Researcher: The target is an AMP-binding enzyme from Actinomycetes.

Target sequence: MNIYPQEIEDVLTLHPEVYDVAVIGVPDPEMGEQVKAVVQTPDGVEGSPELAAELLEFVRERIARYKAPRSVDFTDQLPRSATGKLVKGELRARYTEPATA

Starting binder: SREEFRRRVRKFLLKVRFVVAHSAEYSRRRRRRFVRFLFRKLAELERSLSEDDAESRRRLEEARRLLEEERRRVEAEQ

Structure prediction before any mutation:
Amino acid sequence: MNIYPQEIEDVLTLHPEVYDVAVIGVPDPEMGEQVKAVVQTPDGVEGSPELAAELLEFVRERIARYKAPRSVDFTDQLPRSATGKLVKGELRARYTEPATA
Amino acid sequence: SREEFRRRVRKFLLKVRFVVAHSAEYSRRRRRRFVRFLFRKLAELERSLSEDDAESRRRLEEARRLLEEERRRVEAEQ
């Protein structure tokens, strides 16, 4: 499966409620893998299902539908190094835990 | 690094331009919030600006002008 993390991130970062974002592929029981955007909101903005839907629609209006993430999650802080690089292993570990069947 | 800082400044200006150009699509409460947040981020970037980075200085000056105009618009829309 091809995913487009940078393209999705570049779009989402334009949204006023997105402080930081990382896009990763995570395991999915039905599809094998799904694209997930993990969003850090600004101070004073709490993530919500309504905001997640807004962000998904924001992306779908601006890039081809098949490139859009399937889901949006929120976090207080993305795992970045002092140089700003995403520590991808830590982020993926949060979402690649096996589901208890 | 300087290249990483310049990239952050470029992306910040793009965000400011986008948010301001689309501000009519947001509630007044949301506009007040993002103006406040973006000014805070701008100040952080200005404090990290190197004296010999004229292009980043120019970009941050543009971002400041845009945000000041947007703040005035939001306050005037009472």

Modeller: Every structure and binding outcome here is a computed prediction, not a measurement.

Researcher: The first round makes Phe37Ile and Lys41Arg in the binder's second helix. What happens?

Modeller: The pair is predicted to strengthen binding and carries forward. Phe37 lay against the target's Tyr19 and Pro42, whereas Ile37 meets Pro42 and Val45. Lys41 hardly reached Tyr19, but Arg41 rests against it and forms a hydrogen bond. The smaller isoleucine may leave room for arginine, though neither swap is tested alone.

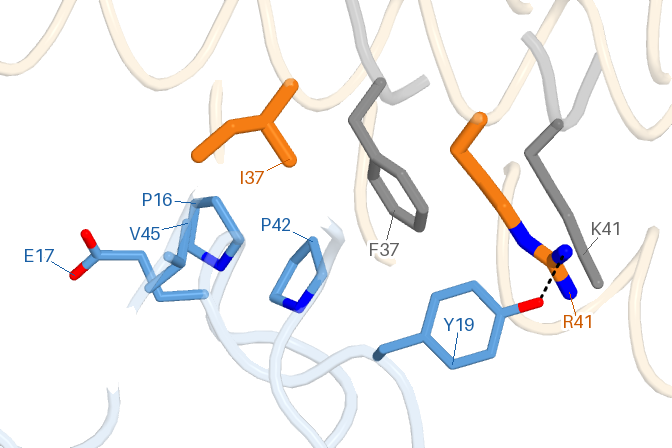
Phe37Ile and Lys41Arg, with old side chains gray and new ones orange, beside target Tyr19, Pro42 and Val45 in blue. These views use one predicted model apiece and draw its polar contacts as dashes; the discussion ignores those that don't recur across predictions.

Researcher: What about Ile37Gln and Arg41Phe at those same positions?

Modeller: That design ranks lower, so both are dropped. Gln37 keeps the target's Pro42 but loses Val45, and Phe41 touches Tyr19 without hydrogen bonding. Those losses may outweigh salt bridges gained elsewhere.

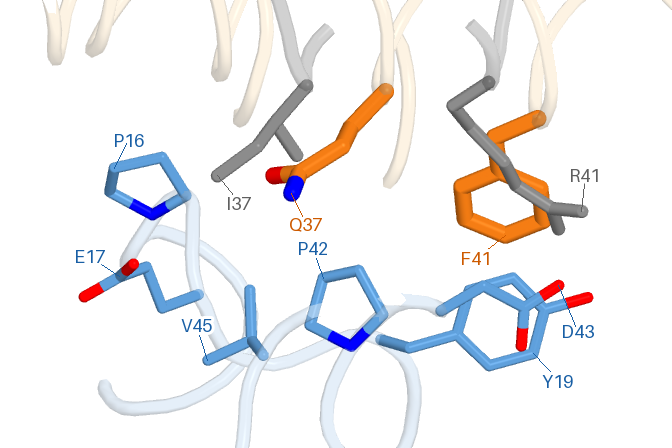
Ile37Gln and Arg41Phe near target Tyr19, Pro42 and Val45.

Researcher: And Lys15Met, in the binder's first helix?

Modeller: Predicted affinity is about unchanged, and lysine stays. Lys15 hydrogen bonds to the target backbone at Thr13, His15 and Val18 while lying along Leu14 and His15. Methionine retains only the Leu14 contact. A long, slender side chain may supply much of what this site needs, although new contacts with target Glu54 could also compensate.

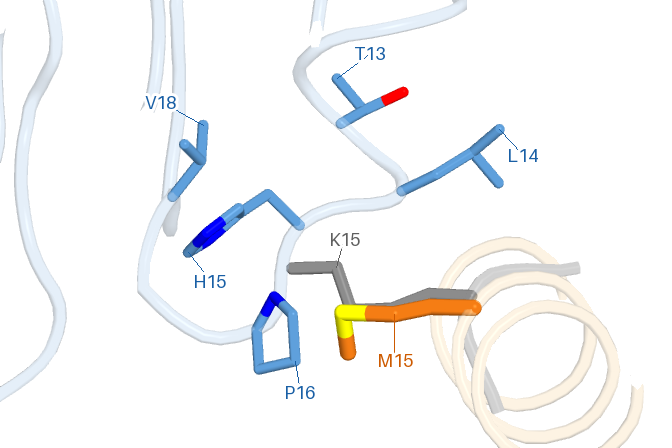
Lys15Met among target Thr13, Leu14, His15 and Val18.

Researcher: How do Ser1Gln, at the binder's tip, and Glu44Met, in its second helix, fare?

Modeller: They are predicted to weaken binding and are discarded. Ser1 only brushed the target's Ala82 and Thr83, and Glu44 sat near the similarly charged Asp43. Neither replacement makes a lasting contact. Removing repulsion would ordinarily help, so the contacts don't explain this well.

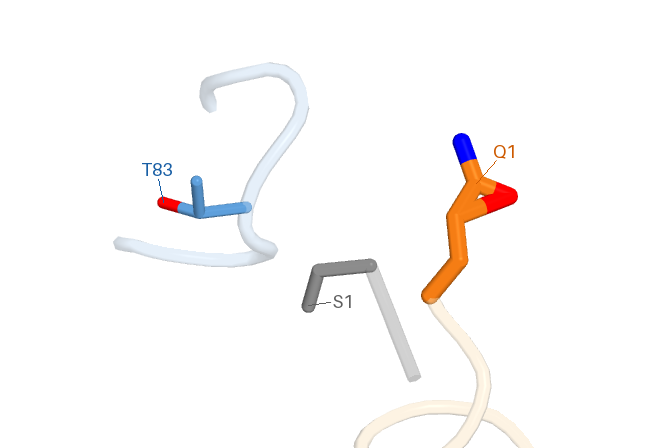
Ser1Gln beside target Thr83.

Researcher: Suppose Ser1Ala, Lys11Arg, Arg40Gln and Glu44Lys come together?

Modeller: Predicted affinity decreases sharply, and none is kept. Ala1 and the first helix's Arg11 only graze the target, as their predecessors did. In the second helix, Lys44 gains a salt bridge to target Asp43, while Gln40 loses arginine's hydrogen bond to that residue's backbone. This trade doesn't obviously account for so large a drop.

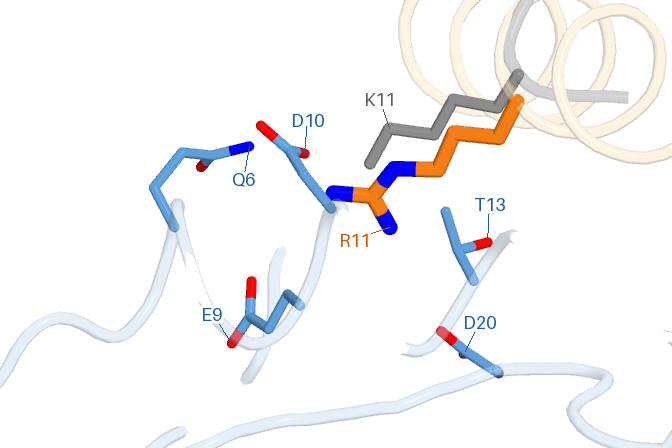
Lys11Arg near target Gln6, Asp10 and Thr13.

Researcher: What do Lys15Tyr and Glu25Tyr do in the first helix?

Modeller: The design is far less likely to bind, by the model, and is set aside. It has no reliable bound arrangement, so its contacts are unknown. Glu25 scarcely reached the target's Arg62, whereas Lys15 was closely engaged. A bulky ring may fit lysine's site poorly, but the swaps aren't separated.

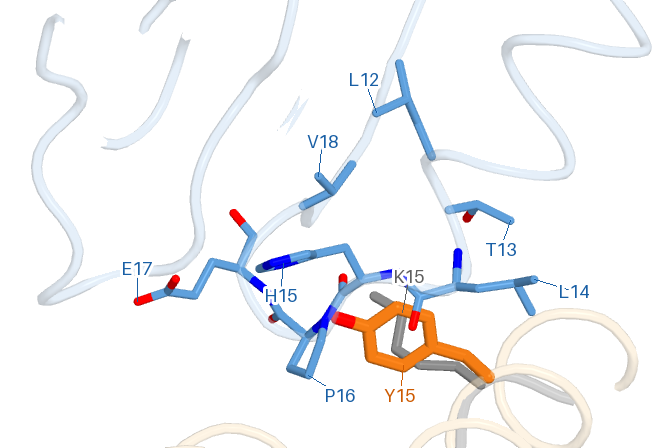
Lys15Tyr, overlaid on the earlier design's pose, with target Thr13, Leu14, His15 and Val18.

Researcher: And Lys15Asn by itself?

Modeller: It is predicted to bind far worse, so lysine remains. Again the binder cannot be placed with confidence. Since methionine is tolerated, lost charge alone is an unlikely cause. Asparagine probably lacks both the reach for the target's backbone and the nonpolar length to cover its Leu14.

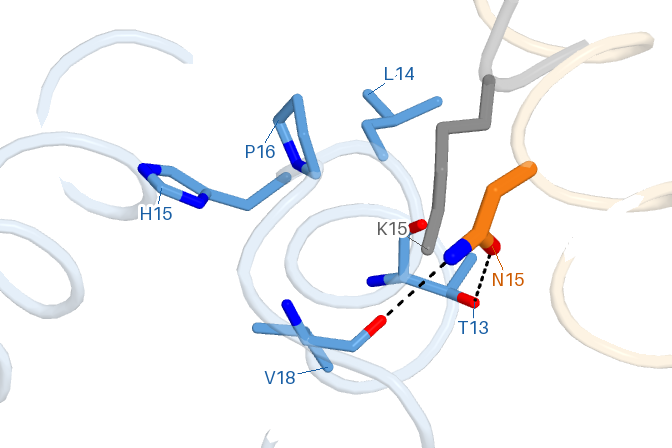
Lys15Asn beside target Thr13, Leu14, His15 and Val18.

Researcher: What comes of Lys11Met with Arg30Met, one in each of the first two helices?

Modeller: This round ranks much lower and is not retained. Position 11 is marginal before and after, but Met30 gives up arginine's salt bridge to target Glu54. Binder Glu4 also leaves target Gly84. The missing charge pair is a plausible contributor, though it isn't isolated.

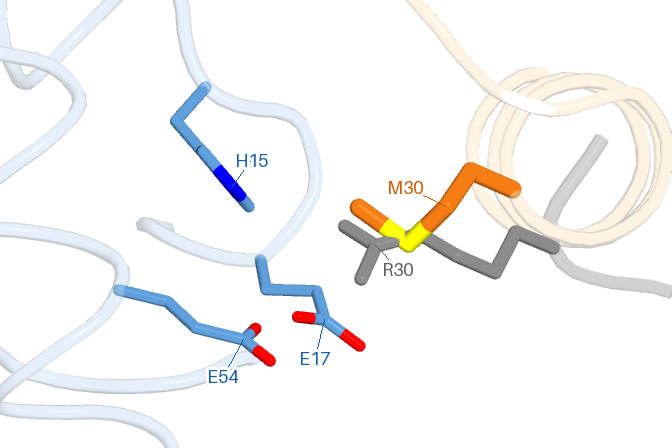
Arg30Met near target His15, Glu17 and Glu54.

Researcher: How about Lys15Ser with Phe34Val?

Modeller: Together they are predicted to weaken binding greatly, and both are dropped. No dependable complex emerges. Phe34, in the second helix, covered the target's His15, Pro16 and Glu17, the same loop Lys15 held. Shortening both side chains probably leaves that loop with too little support.

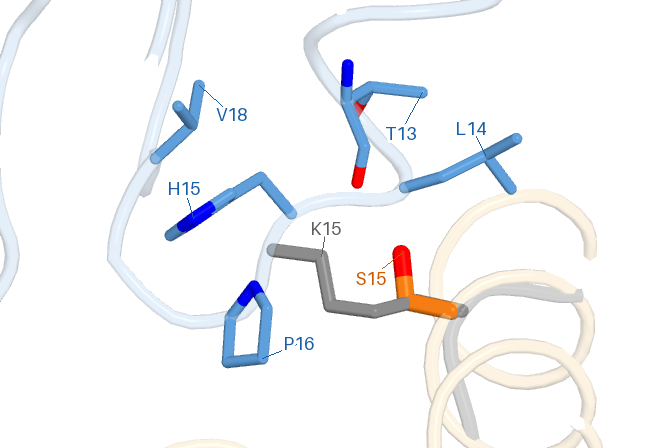
Lys15Ser, superimposed on the earlier design's pose, with target Thr13, Leu14, His15 and Val18.

Researcher: What does Phe18Ile, in the first helix, do alone?

Modeller: Predicted affinity decreases steeply, so phenylalanine stays. Its ring sat against the target's Leu14, Phe58 and Arg62, while the isoleucine variant has no trustworthy placement. Hydrophobicity alone seems insufficient, and this helical patch may need a broad, flat ring.

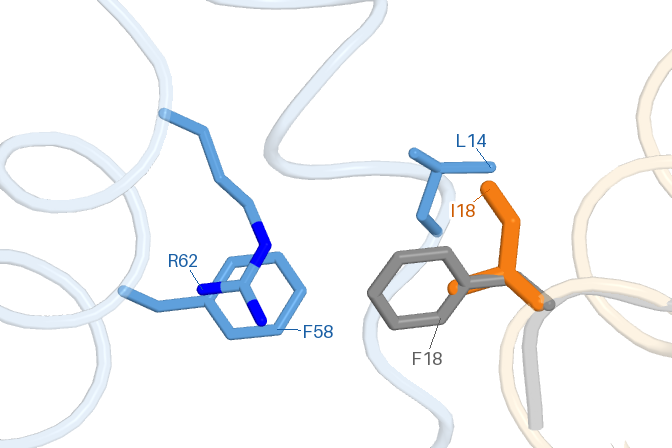
Phe18Ile, laid onto the earlier design's pose, beside target Leu14, Phe58 and Arg62.

Researcher: Back in the second helix, what about Ile37Tyr and Arg41Leu?

Modeller: The variant is predicted to bind worse, leaving the best design so far in place. Tyr37 trades the target's Val45 for Tyr19, and Leu41 makes no stable contact. As with Gln37 and Phe41, both the Val45 contact and the Tyr19 hydrogen bond disappear, suggesting that at least one matters.

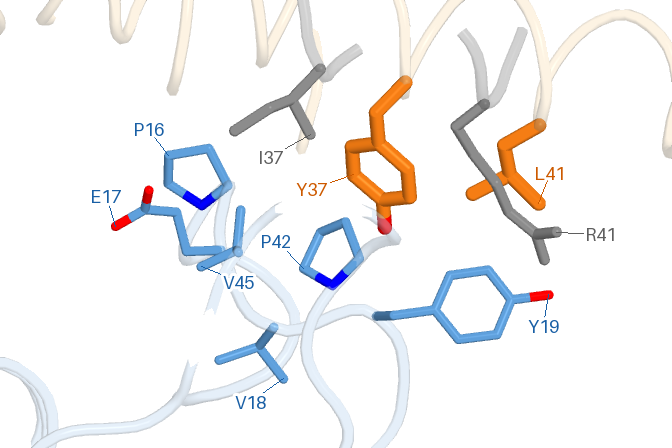
Ile37Tyr and Arg41Leu with target Tyr19, Pro42 and Val45.

Researcher: And Arg33Tyr, a turn away along that helix?

Modeller: It ranks about level, and arginine is retained. The salt bridge to target Glu17 becomes a hydrogen bond with close packing, and binder Arg30 picks up a salt bridge to Glu17. That acid can apparently be satisfied in different ways.

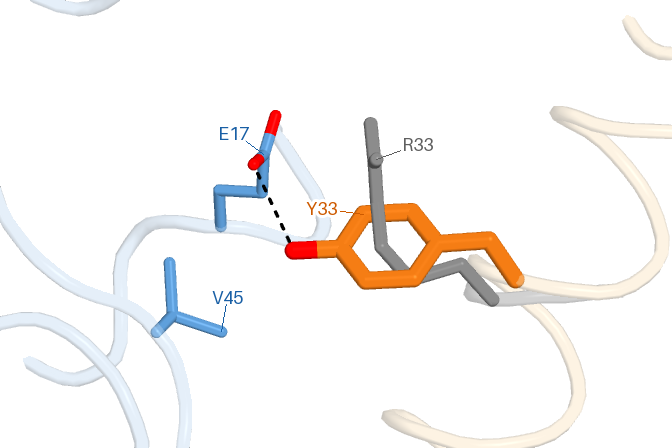
Arg33Tyr near target Glu17 and Val45.

Researcher: What happens with the binder swaps Leu14Phe and Phe34Ile?

Modeller: By the model, binding becomes much less likely, and neither is kept. In the first helix, Phe14 meets the target's own Leu14 more fully than leucine did. However, Ile34 holds only target Pro16, losing His15 and Glu17, and binder Val19 slips off Pro16. Thinner coverage of that loop may be responsible, but Phe14 could contribute too.

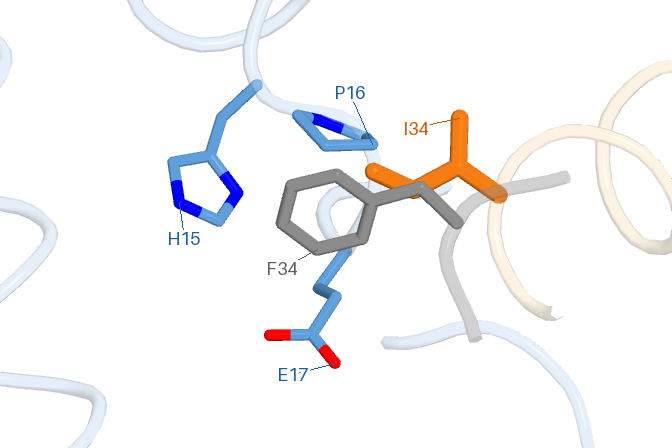
Phe34Ile beside target His15, Pro16 and Glu17.

Researcher: What about Glu4Gly, Phe18Pro, Ile37Leu and Glu44Asp together?

Modeller: They rank far lower and are discarded. The old residues touched target Gly84, the Phe58 patch, Pro42 and Val45, but the new arrangement is too uncertain to read. Proline removes the ring at 18 and, like glycine, tends to destabilize helices, so the first helix may suffer. The milder swaps can't be judged separately.

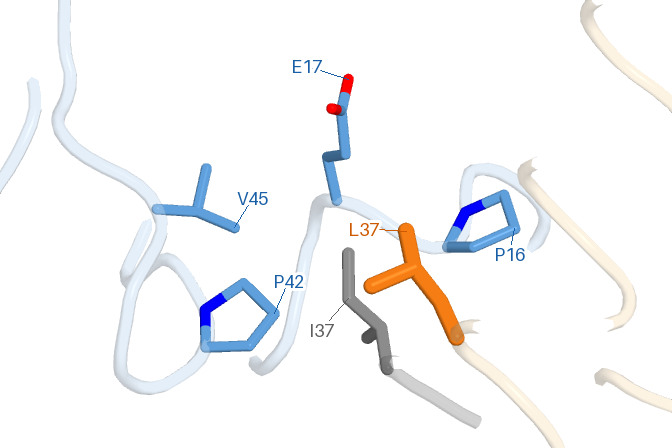
Ile37Leu near target Pro42 and Val45.

Researcher: And Glu4Tyr alone, early in the first helix?

Modeller: Predicted affinity increases, making this the best design so far. Glu4 rested on the target's Gly84, and Tyr4 extends that contact to Thr83. The ring probably gives this loop a broader surface to lie against, with glycine leaving its backbone accessible.

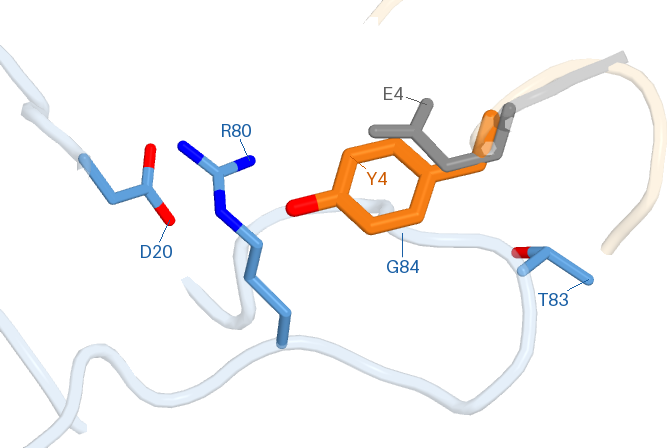
Glu4Tyr with target Arg80, Thr83 and Gly84.

Researcher: How does that binder respond to Leu14Phe, Lys15Arg, Glu25Lys and Arg30Ala?

Modeller: It is predicted to bind much worse, so all are dropped. No convincing bound structure appears. Positions 14 and 25 were peripheral, but alanine cannot preserve the salt bridge to target Glu54, and arginine's wide tip may not fit where Lys15 met the target's backbone. Either explanation is tentative with so many swaps.

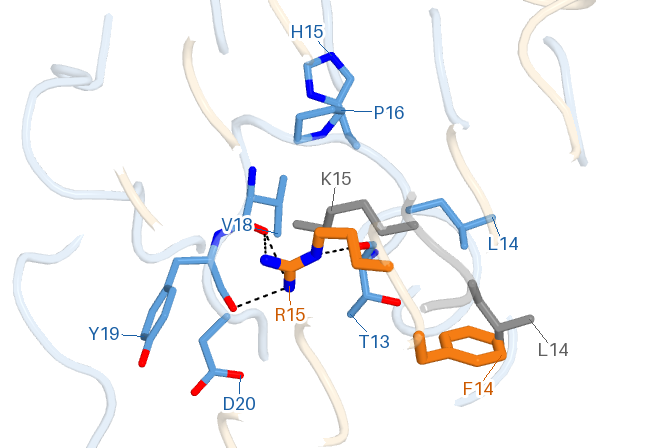
Lys15Arg and Leu14Phe near target Thr13, Leu14, His15 and Val18.

Researcher: What about Val19Thr in the first helix, with Arg30Lys, Phe34Trp and Arg40Ala in the second?

Modeller: The combination is predicted to bind better and is kept. Thr19 preserves contact with target Pro16, and Lys30 preserves the Glu54 salt bridge. In the preceding best design, Phe34 touched target Pro16 and Glu17. Trp34 also covers His15 and hydrogen bonds to Glu17. Ala40 gives up its predecessor's hold on target Asp43, while binder Lys15 and Ile37 gain contact with Pro16 and Glu17, respectively. Tryptophan's larger ring and hydrogen bond donor plausibly suit this loop, but the credit belongs to the set.

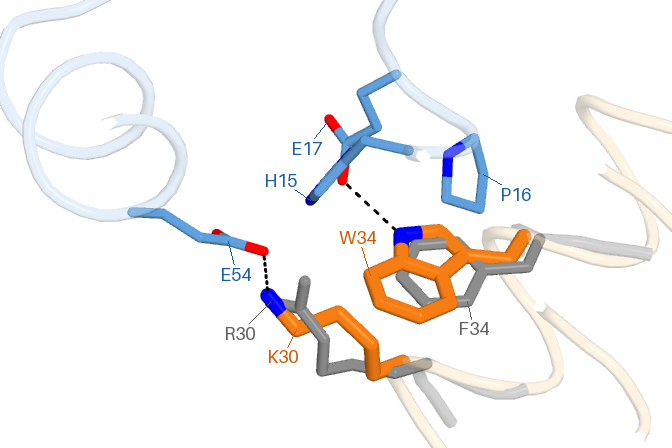
Phe34Trp and Arg30Lys beside target His15, Pro16, Glu17 and Glu54.

Researcher: Which design comes out best overall?

Modeller: That one, which ranks far higher than the start and has a confidently predicted interface. It carries Glu4Tyr, Val19Thr, Arg30Lys, Phe34Trp, Phe37Ile, Arg40Ala and Lys41Arg.

Final binder: SREYFRRRVRKFLLKVRFTVAHSAEYSRRKRRRWVRILFARLAELERSLSEDDAESRRRLEEARRLLEEERRRVEAEQ

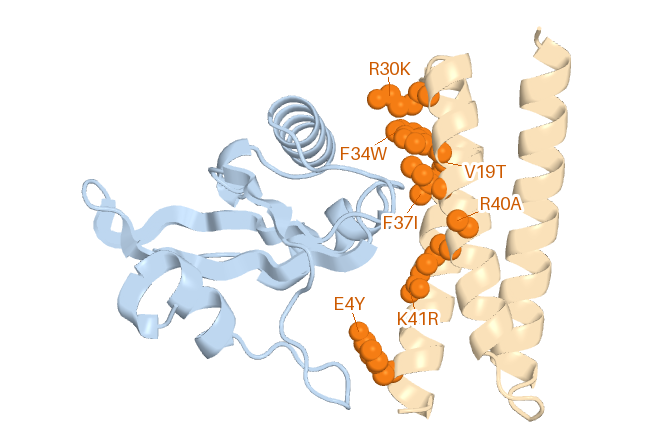
The final complex, with the target pale blue, the binder pale orange and side chains that differ from the start as orange spheres.

Researcher: So what does this target want from a binder?

Modeller: The predictions favor enclosing the target's stretch from Thr13 to Val18. That means a long, slender residue at binder position 15, lysine or methionine, a large aromatic at 34, and valine or threonine at 19. Alongside, they favor binder Phe18 against the target's Leu14, Phe58 and Arg62.

Around that center, they favor binder Tyr4 on target Thr83 and Gly84, a positive charge at 30 for Glu54, and a salt bridge or hydrogen bond from 33 to Glu17. Binder Ile37 and Arg41 are the preferred pair for the target's Tyr19, Pro42 and Val45.

The clearest things to avoid are short, polar asparagine at 15 and losing the ring at 18. Combined swaps also argue, less directly, against bulky residues at 15, small branched ones at 34 and uncharged ones at 30.